# A minibinder against a bacterial aminopeptidase

The binder covers a patch of a bacterial aminopeptidase made largely of loops, with short stretches of helix and strand between them. The patch presents exposed backbone, several prolines, and both acidic and basic side chains. The binder, a helical protein of 90 residues, meets it with helices 3 and 4 and the loop that joins them.

Target sequence: MLCRRSFCLLWPALVVLSACAADRAPAARKIYIVTDLEGATGVYKFAQTREPGNPLGREANEYLMHDIAAVVRGLREGGATEIVVLDGHGSQAFVPHLMEPGARYITGKPRPDVLWGLDDSFDGLVLLAHHAMMGTPDGVLHHTQSSRTENRYWYNGVESGELAQVAAVAGHYGLPPILVTGDEATCREARAFFGPACVTVPVKRGISREAAVLYPFPETRAALVEGARRAMAALPDCPTYRIATPIKAKKTYLELDEKGAPVKEATKEGTITDVLQLFSF

Starting binder: MESFPGEDELFAFYGKYADPEILDRAKSAFEQALAAASPEEAEAIIREYEFFVRKGSRLASDAKAGRLSPEQAVRNIERKARRLLAYLES

Folding the sequences together gives this model.
């Protein structure tokens, strides 16, 4: 019953058993993450998201990288074997020295496609640090594609934001949305569009477009890791999201003058027959 | 022992649109790997087959509901079956 390194003889056996148990390569589980910036922990002002290179923008980019790191960790803990993280924010928000290992990161412009590298080899979609659609009163930094022209979109009569736009394109390849992170309004929108199987992780609560109750980083980091792990478990039960083609599409936007002031509201209507062209409407 | 939940629906859906050989191979490989496995290995093998069946049956359901074309669902299911085979035969 004495503890004199009695485990020395077990050490080689445990190593052998571990090696045997690890001989099978893990089954591939590929996750495509589309990031934005507006929905990151600590981000609540347009000054943090609109202009590359200002001090508030640099801080916001770092906040995003911490949210990404937490999600990447949780996905890997949940069994993800390959993770691709696409920088979906217009000013390109990634900070390379803060990149969490265990993923590959797509950033920079120009790219041939909005969701470059996306194909049917992926198993699930993550919408990280997103925001609610234009016109959501409690949505932090709410907009759809362009906050300056206040774009709004309807597909088959359903007003839709970027969550639905990205998920519909990914749905063409069979990727269900499994995790959405952002403010409380973004999470509410995700539940409305994707149903209860899609995991949501709020990192703040909007008071108005540029006012929020911010949640502390230790709390959001923990919630993001746990939520990403839960999303991997939910993955096989998450339905694909689809916008039925042909799509009766409507878009409204503000036409601006040379000083950036609105001149008039314009409307574009049309039919989208290929959901892969959704972003070019 | 009963089939996994959704397994019969998956196989019926797939066979309607494609040659079922790849799914039959995956099921056969699963049964063979399971029969040869230690208790610890068996648990992992069952978990991976169950994941495949759940995901494949979801893709079939999406196609039936019109969220995905049958052709896209079949292609995705086939890809997942080949990944499962690679795991089982590794």
């Amino acid at each position: 019953m004495l503890c004199r390194r009695s485990f020395c003889l077990l050490w080689p056996a445990l190593v052998v058993l571990s090696a045997c148990a690890a001989d099978r390569a893990p089954a591939a589980r590929k996750i495509y993450i589309v990031t934005d910036l507006e929905g990151a922990t600590g981000v609540y002002k347009f000054a943090q998201t609109r202009e590359p290179g200002n001090p508030l923008g640099r801080e916001a980019n770092e906040y995003l990288m911490h949210d990404i790191a937490a999600v990447v960790r949780g996905l890997r803990e949940g069994g993800a074997t390959e993770i691709v993280v696409l920088d979906g924010h217009g000013s390109q928000a990634f900070v390379p020295h803060l990149m969490e290992p265990g993923a590959r990161y797509i950033t920079g412009k120009p790219r041939p496609d909005v969701l470059w590298g996306l194909d049917d080899s992926f198993d699930g979609l993550v919408l990280l640090a997103h925001h609610a659609m234009m016109g959501t009163p409690d949505g932090v930094l709410h907009h759809t594609q362009s906050s300056r022209t206040e774009n709004r979109y309807w597909y088959n009569g359903v007003e839709s934001g970027e969550l639905a736009q990205v998920a519909a394109v990914a749905g063409h390849y069979g990727l269900p949305p499994i995790l959405v992170t952002g403010d409380e309004a973004t999470c509410r929108e995700a539940r409305a569009f994707f149903g209860p199987a899609c995991v949501t992780v709020p990192v703040k609560r909007g008071i108005s477009r540029e006012a929020a109750v911010l949640y502390p980083f230790p709390e959001t980091r923990a919630a993001l890791v746990e939520g990403a792990r839960r999303a991997m478990a939910a993955l096989p039960d998450c339905p694909t999201y689809r916008i039925a083609t042909p799509i009766k599409a409507k878009k409204t936007y503000l036409e601006l003058d040379e000083k950036g002031a609105p001149v008039k509201e314009a409307t574009k209507e049309g039919t989208i027959t290929d959901v892969l062209q959704l972003f070019s409407f | 022992m009963e089939s996994f939940p959704g397994e019969d629906e998956l196989f019926a859906f797939y066979g309607k649109y494609a040659d079922p050989e790849i799914l039959d191979r995956a099921k056969s490989a699963f049964e063979q790997a399971l029969a040869a496995a230690s208790p610890e290995e068996a648990e992992a093998i069952i978990r991976e087959y169950e994941f495949f069946v759940r995901k494949g049956s979801r893709l079939a359901s999406d196609a039936k509901a019109g969220r995905l074309s049958p052709e896209q669902a079949v292609r995705n299911i086939e890809r997942k079956a080949r990944r499962l085979l690679a795991y089982l035969e590794s």

All structures and effects described here are computed predictions, not measurements. Each candidate is made from the best design so far and compared with it.

## Around target Pro236 and Asp123

The predicted change in binding for Phe51Trp is a large increase. On binder helix 3, Phe51 rests against target Arg29 and Pro236, and tryptophan keeps the same partners. Its broader ring probably covers the proline and the arginine's hydrocarbon stem more fully. Binder Arg54 and Arg83 also gain hydrogen bonds to the backbone of target Ala233 and Ala28, respectively. Trp51 is carried forward.

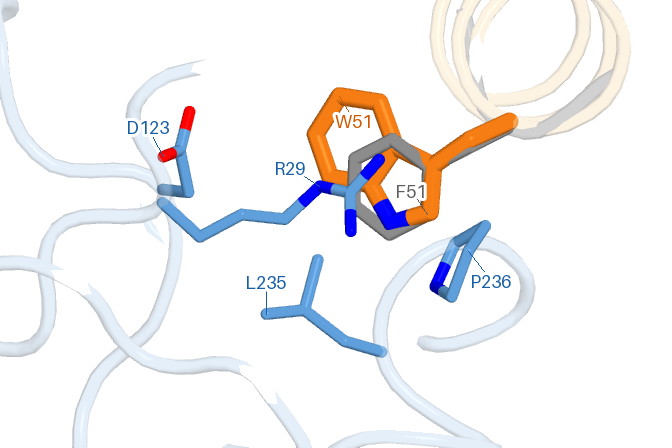
Phe51Trp, with the old side chain in gray, the new one in orange, and target Arg29, Asp123, Leu235 and Pro236 in blue. These views use one predicted model apiece and draw its polar contacts as dashes; the discussion ignores those that don't recur across predictions.

Taken on its own, Lys80Glu appears about neutral for predicted binding. On helix 4, a salt bridge to target Asp123 gives way to a meeting of like charges, and binder Arg79 loses its bridge to target Asp120. Binder Lys55 pairs with Asp123 instead, which may offset the cost. The design keeps Lys80.

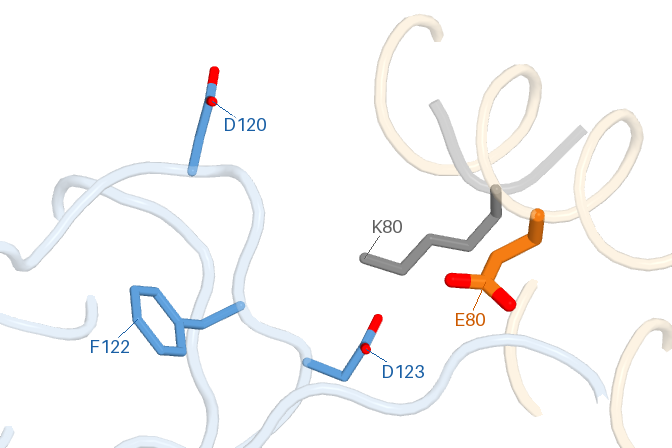
Lys80Glu beside target Asp120, Phe122 and Asp123.

For Asp24Asn/Lys55Arg, the computed verdict is improved binding. Binder position 24, on helix 2, has no lasting target contact in either form. On helix 3, Lys55 lies against target Leu235 and Pro236, whereas arginine touches Pro176 and Pro236 and hydrogen-bonds to the backbone of Leu235, Pro236 and Cys238. Its guanidinium group suits a cluster of carbonyl oxygens and is the likelier cause, though the mutations are not separated here. Both are carried forward with Trp51.

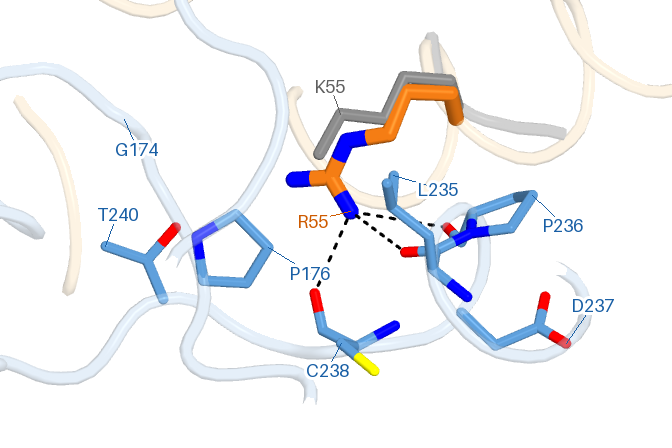
Lys55Arg among target Pro176, Leu235, Pro236 and Cys238.

## Helix 3, the connecting loop and the end of helix 4

What Arg58Lys/Leu68Gln does is reduce predicted binding. Binder Arg58 hydrogen-bonds to the backbone of target Asp237; lysine stays against that stretch but loses the bond. In the binder's loop, Leu68 sits against target Gly174, which glutamine only grazes. Binder Gln72 and Asn76 also lose hold of target Tyr173. Either mutation could be responsible, and neither is kept.

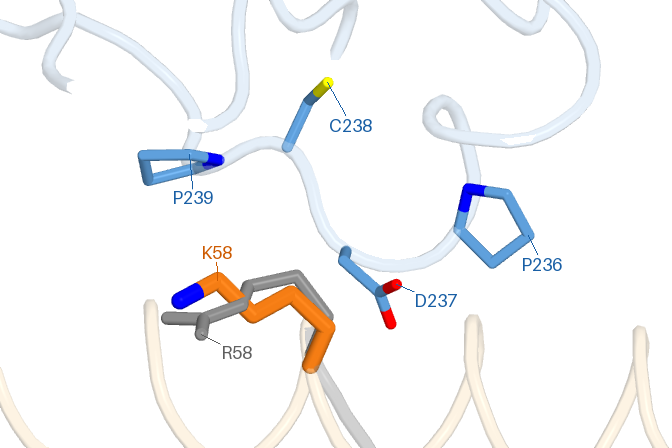
Arg58Lys alongside target Pro236, Asp237, Cys238 and Pro239.

The Arg54Tyr/Tyr87Trp candidate is expected to bind much less readily than the best design so far. Tyrosine at binder position 54 still touches target Pro236 but gives up the salt bridge to Asp237 and the hydrogen bond to Ala233. Near the end of helix 4, Tyr87 lies along target Arg24 to Ala27; tryptophan contacts less of this segment and trades a hydrogen bond with Arg24 for one with the Ala25 backbone. Binder Arg55 also loses part of its backbone bonding. The lost polar contacts plausibly outweigh anything the rings add, and the pair is dropped.

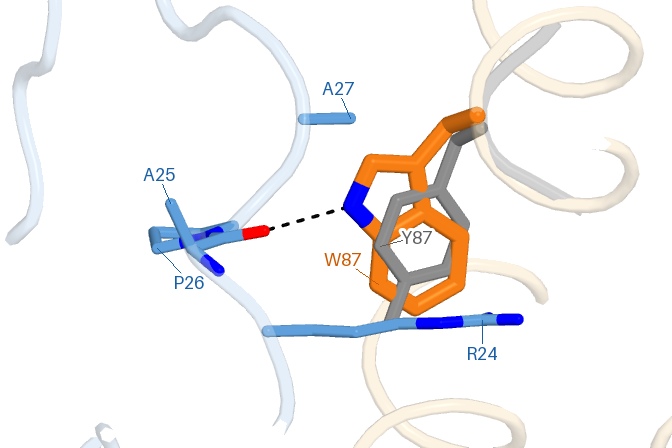
Tyr87Trp beside target Arg24 to Ala27, with the old binder laid onto the new pose.

The predicted change in binding for Ser57Ala is essentially none. Neither side chain at this helix 3 position makes lasting contact with the target, so the hydroxyl seems to matter little to the interface. Ser57 stays.

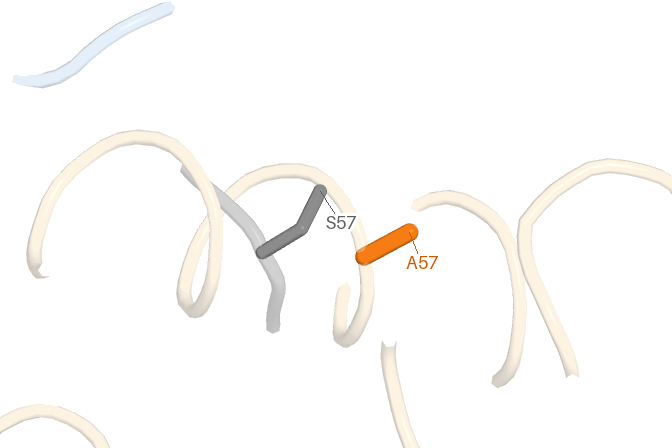
Ser57Ala, with no target residue close enough to be drawn.

## Around target Arg29, Asp120 and Thr240

Taken together, Glu48Leu/Leu88Trp is predicted to strongly disfavor binding. On helix 3, Glu48 forms a salt bridge with target Arg29, while leucine touches Ala27 instead. On helix 4, the backbone of Leu88 hydrogen-bonds to target Arg24, but tryptophan holds no lasting contact. The binder shifts on the target, and its Arg79 and Arg83 lose bonds to the backbone of target Asp120 and Ser121. The original residues may help hold the binder in register, and both are retained.

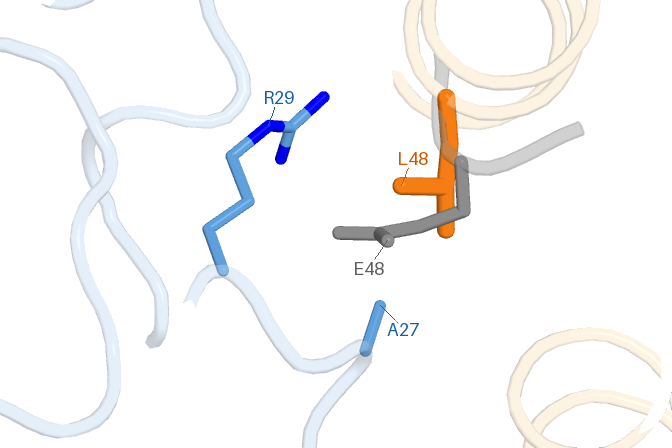
Glu48Leu near target Ala27 and Arg29.

For Asp62Tyr/Arg79Val, the computed verdict is much worse binding. On helix 3, Asp62 hydrogen-bonds to both the backbone and the side chain of target Thr240; the longer tyrosine bonds to the backbone of Asp237 and Cys238 instead. On helix 4, valine keeps Arg79's contact with target Ser121 but loses its salt bridge and hydrogen bond to Asp120. The new bonds apparently cannot make up for these losses, and neither mutation is kept.

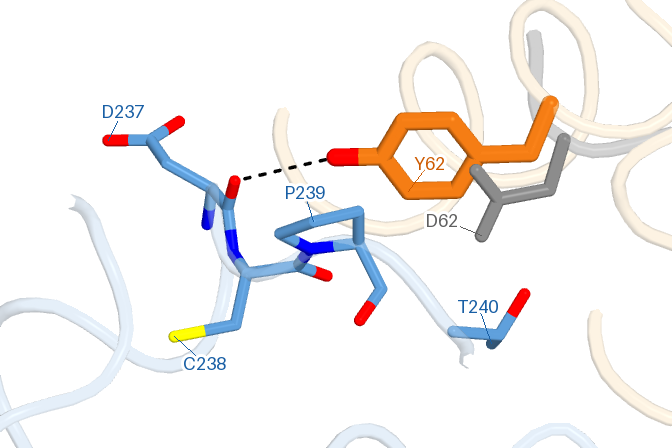
Asp62Tyr beside target Asp237, Cys238, Pro239 and Thr240.

Leu68Ser/Arg79Tyr reduces predicted binding. Serine in the binder's loop loses leucine's contact with target Gly174 and only brushes Thr240 and Arg242. Tyrosine at binder position 79, like valine, touches target Ser121 but has no charge to pair with Asp120. This fits a preference for a nonpolar residue at 68 and a positive one at 79, although neither is tested alone. The candidate is set aside.

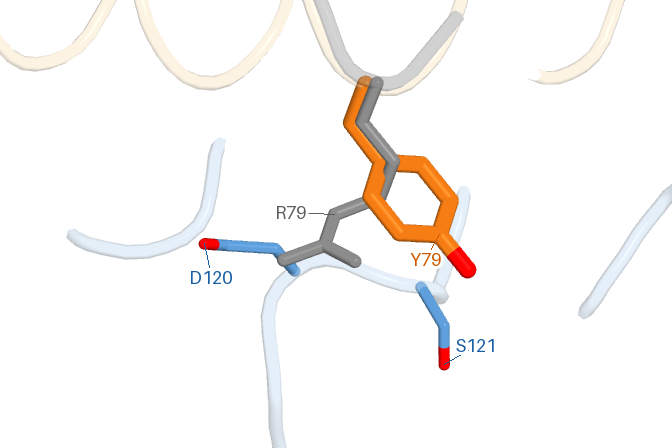
Arg79Tyr next to target Asp120 and Ser121.

With Glu48Ile/Gly66Tyr, the binder is expected to associate far less readily than the best design so far. Isoleucine, like leucine, exchanges the salt bridge to target Arg29 for contact with Ala27. Binder position 66 keeps its backbone hydrogen bond to target Arg242, though replacing a loop glycine could introduce strain. The repeated loss of the Arg29 bridge suggests that it matters, but a second mutation accompanies it each time. Neither change is adopted.

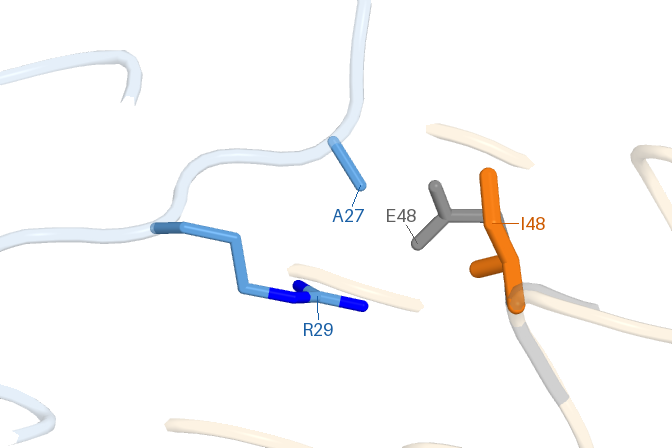
Glu48Ile near target Ala27 and Arg29, with the old binder laid onto the new pose.

The predicted change in binding for Asp62Gln/Ser90Glu is a large decrease. Glutamine preserves aspartate's contact with target Pro239 and its hydrogen bonds to Thr240. At the binder's C-terminus, glutamate rests against target Arg24, which serine hardly reaches. These contacts do not explain the result. The charge or shorter reach of Asp62 may matter, as may the contacts lost between binder Arg58 and target Pro239 and between binder Gln72 and target Tyr173. The pair is dropped.

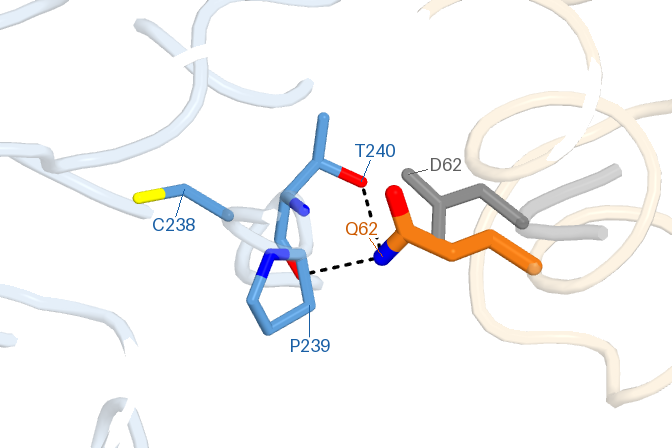
Asp62Gln beside target Cys238, Pro239 and Thr240.

## Binder position 55 and the target backbone near Pro236

As a pair, Arg55Lys/Arg67Gln is predicted to disfavor binding. Lysine still lies against target Leu235 and Pro236 but lacks arginine's backbone hydrogen bonds and its contact with Pro176. Binder loop position 67 only skims the target near Thr240 and Arg242 in either form. Because binder Asn24 is still present, the result supports Arg55 as the source of the earlier gain, although Arg67Gln may contribute to the drop. Both arginines stay.

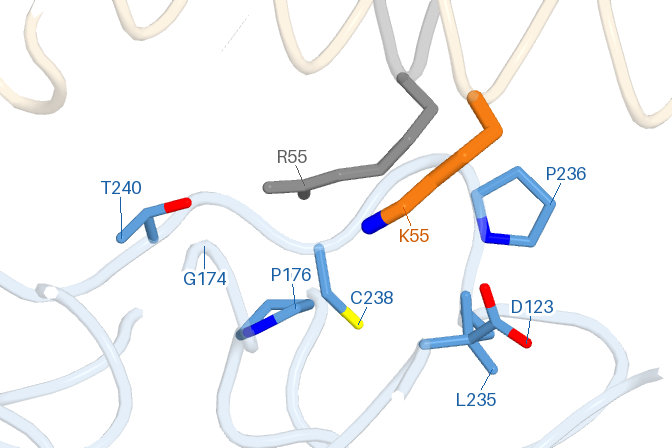
Arg55Lys among target Pro176, Leu235, Pro236 and Cys238.

For Arg55Leu, the computed verdict is worse binding. Leucine's side chain cannot donate hydrogen bonds and makes only glancing contact with target Asp123, Leu235 and Pro236. Binder Arg58 picks up contacts with target Gly174, Pro176 and Pro236, apparently without filling the gap. This single mutation shows that position 55 matters in its own right, and it is not kept.

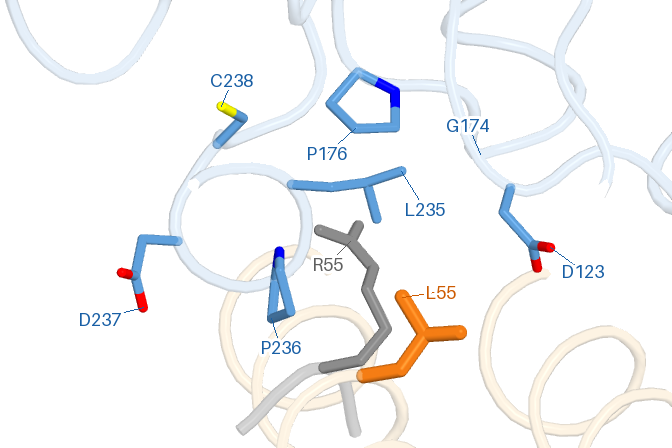
Arg55Leu with target Asp123, Pro176, Leu235 and Pro236.

What Arg55Phe does is sharply reduce predicted binding. The ring leans on target Asp123 and Leu235, and arginine's hydrogen bonds are again gone. A rigid nonpolar group next to a carboxylate and backbone carbonyls may shield them from water without offering a partner, which could explain why it fares worse than leucine. Arg55 is retained.

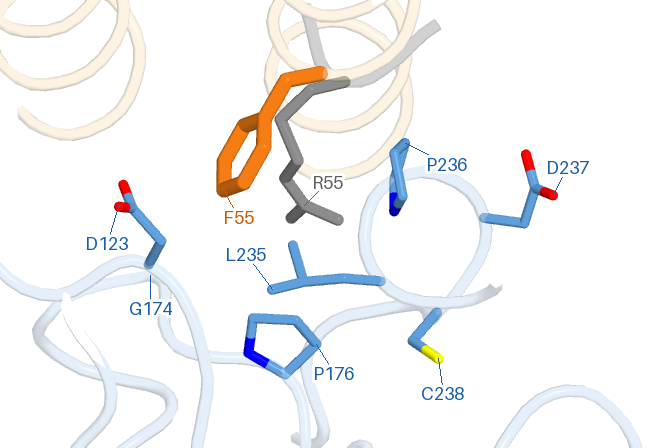
Arg55Phe with target Asp123, Pro176, Leu235 and Pro236.

## Binder position 62 and target Pro239 and Thr240

The Asp62Leu candidate is expected to bind much less readily than the best design so far. Leucine is branched like aspartate and still touches target Pro239, but it cannot make the hydrogen bonds to Thr240. Binder Arg67 gains a bond to the Thr240 backbone, while binder Leu68 parts from target Gly174. Shape alone seems insufficient here, and Asp62 stays.

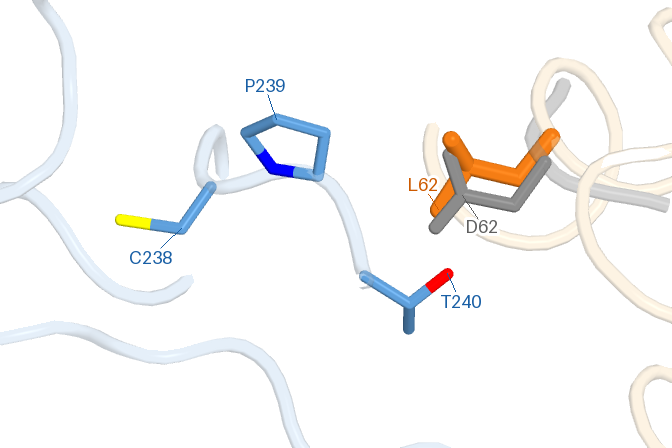
Asp62Leu beside target Cys238, Pro239 and Thr240.

For Asp62Gly, the predicted change in binding is a large decrease. With no side chain, the position loses its hold on target Pro239 and Thr240, and binder Arg58 and Leu68 lose contacts too. Glycine may also loosen helix 3. Since every candidate that replaces Asp62 fares poorly, including the one that keeps its hydrogen bonds, the site probably prefers a short, negatively charged acceptor. The mutation is not kept.

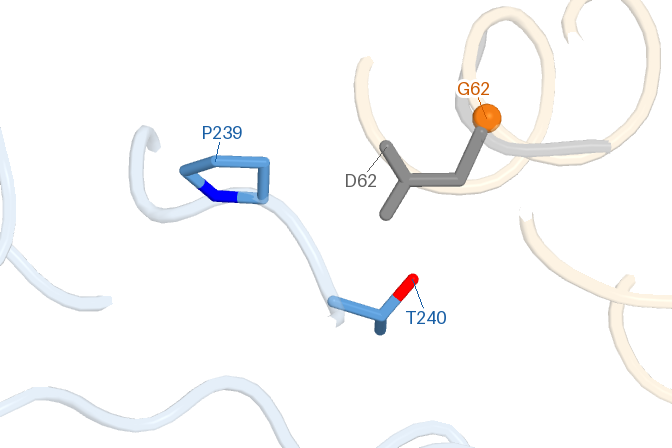
Asp62Gly near target Pro239 and Thr240.

## The whole interface

The best design overall is Asp24Asn/Phe51Trp/Lys55Arg. It is predicted to bind far better than the starting binder, and its interface is modelled with confidence.

Final binder: MESFPGEDELFAFYGKYADPEILNRAKSAFEQALAAASPEEAEAIIREYEWFVRRGSRLASDAKAGRLSPEQAVRNIERKARRLLAYLES

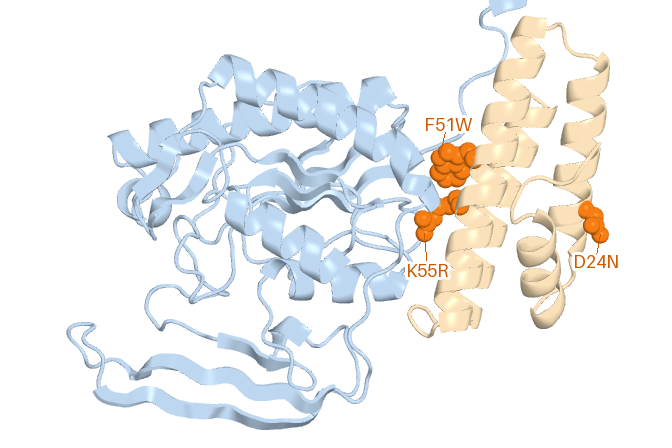
The final complex, with the target in pale blue, the binder in pale orange, and the side chains introduced by Asp24Asn/Phe51Trp/Lys55Arg as orange spheres.

The predictions favor a binder that covers the target's prolines and offers hydrogen bonds to the backbone around them. The clearest preferences lie on helix 3: a broad tryptophan ring at 51 against target Arg29, Leu235 and Pro236, arginine at 55 for the backbone of target Leu235, Pro236 and Cys238, and aspartate at 62 for target Thr240.

Paired mutations give less certain support to the surrounding positions. They favor matched charges, with binder Glu48 facing target Arg29 and binder Arg54 and Arg79 facing target Asp237 and Asp120. They also favor keeping binder Arg58 on the target's Asp237 backbone, binder Leu68 against target Gly174, and binder Tyr87 and Leu88 by target Arg24. Ser57Ala and Lys80Glu are tolerated, so not every salt bridge is essential.

The changes to avoid are nonpolar side chains at binder position 55, replacement of Asp62, and trading the charges at 48, 54 or 79 for hydrophobic or aromatic groups. Extra aromatic surface is favored at 51, where a ring already fits, but not where it displaces a polar contact.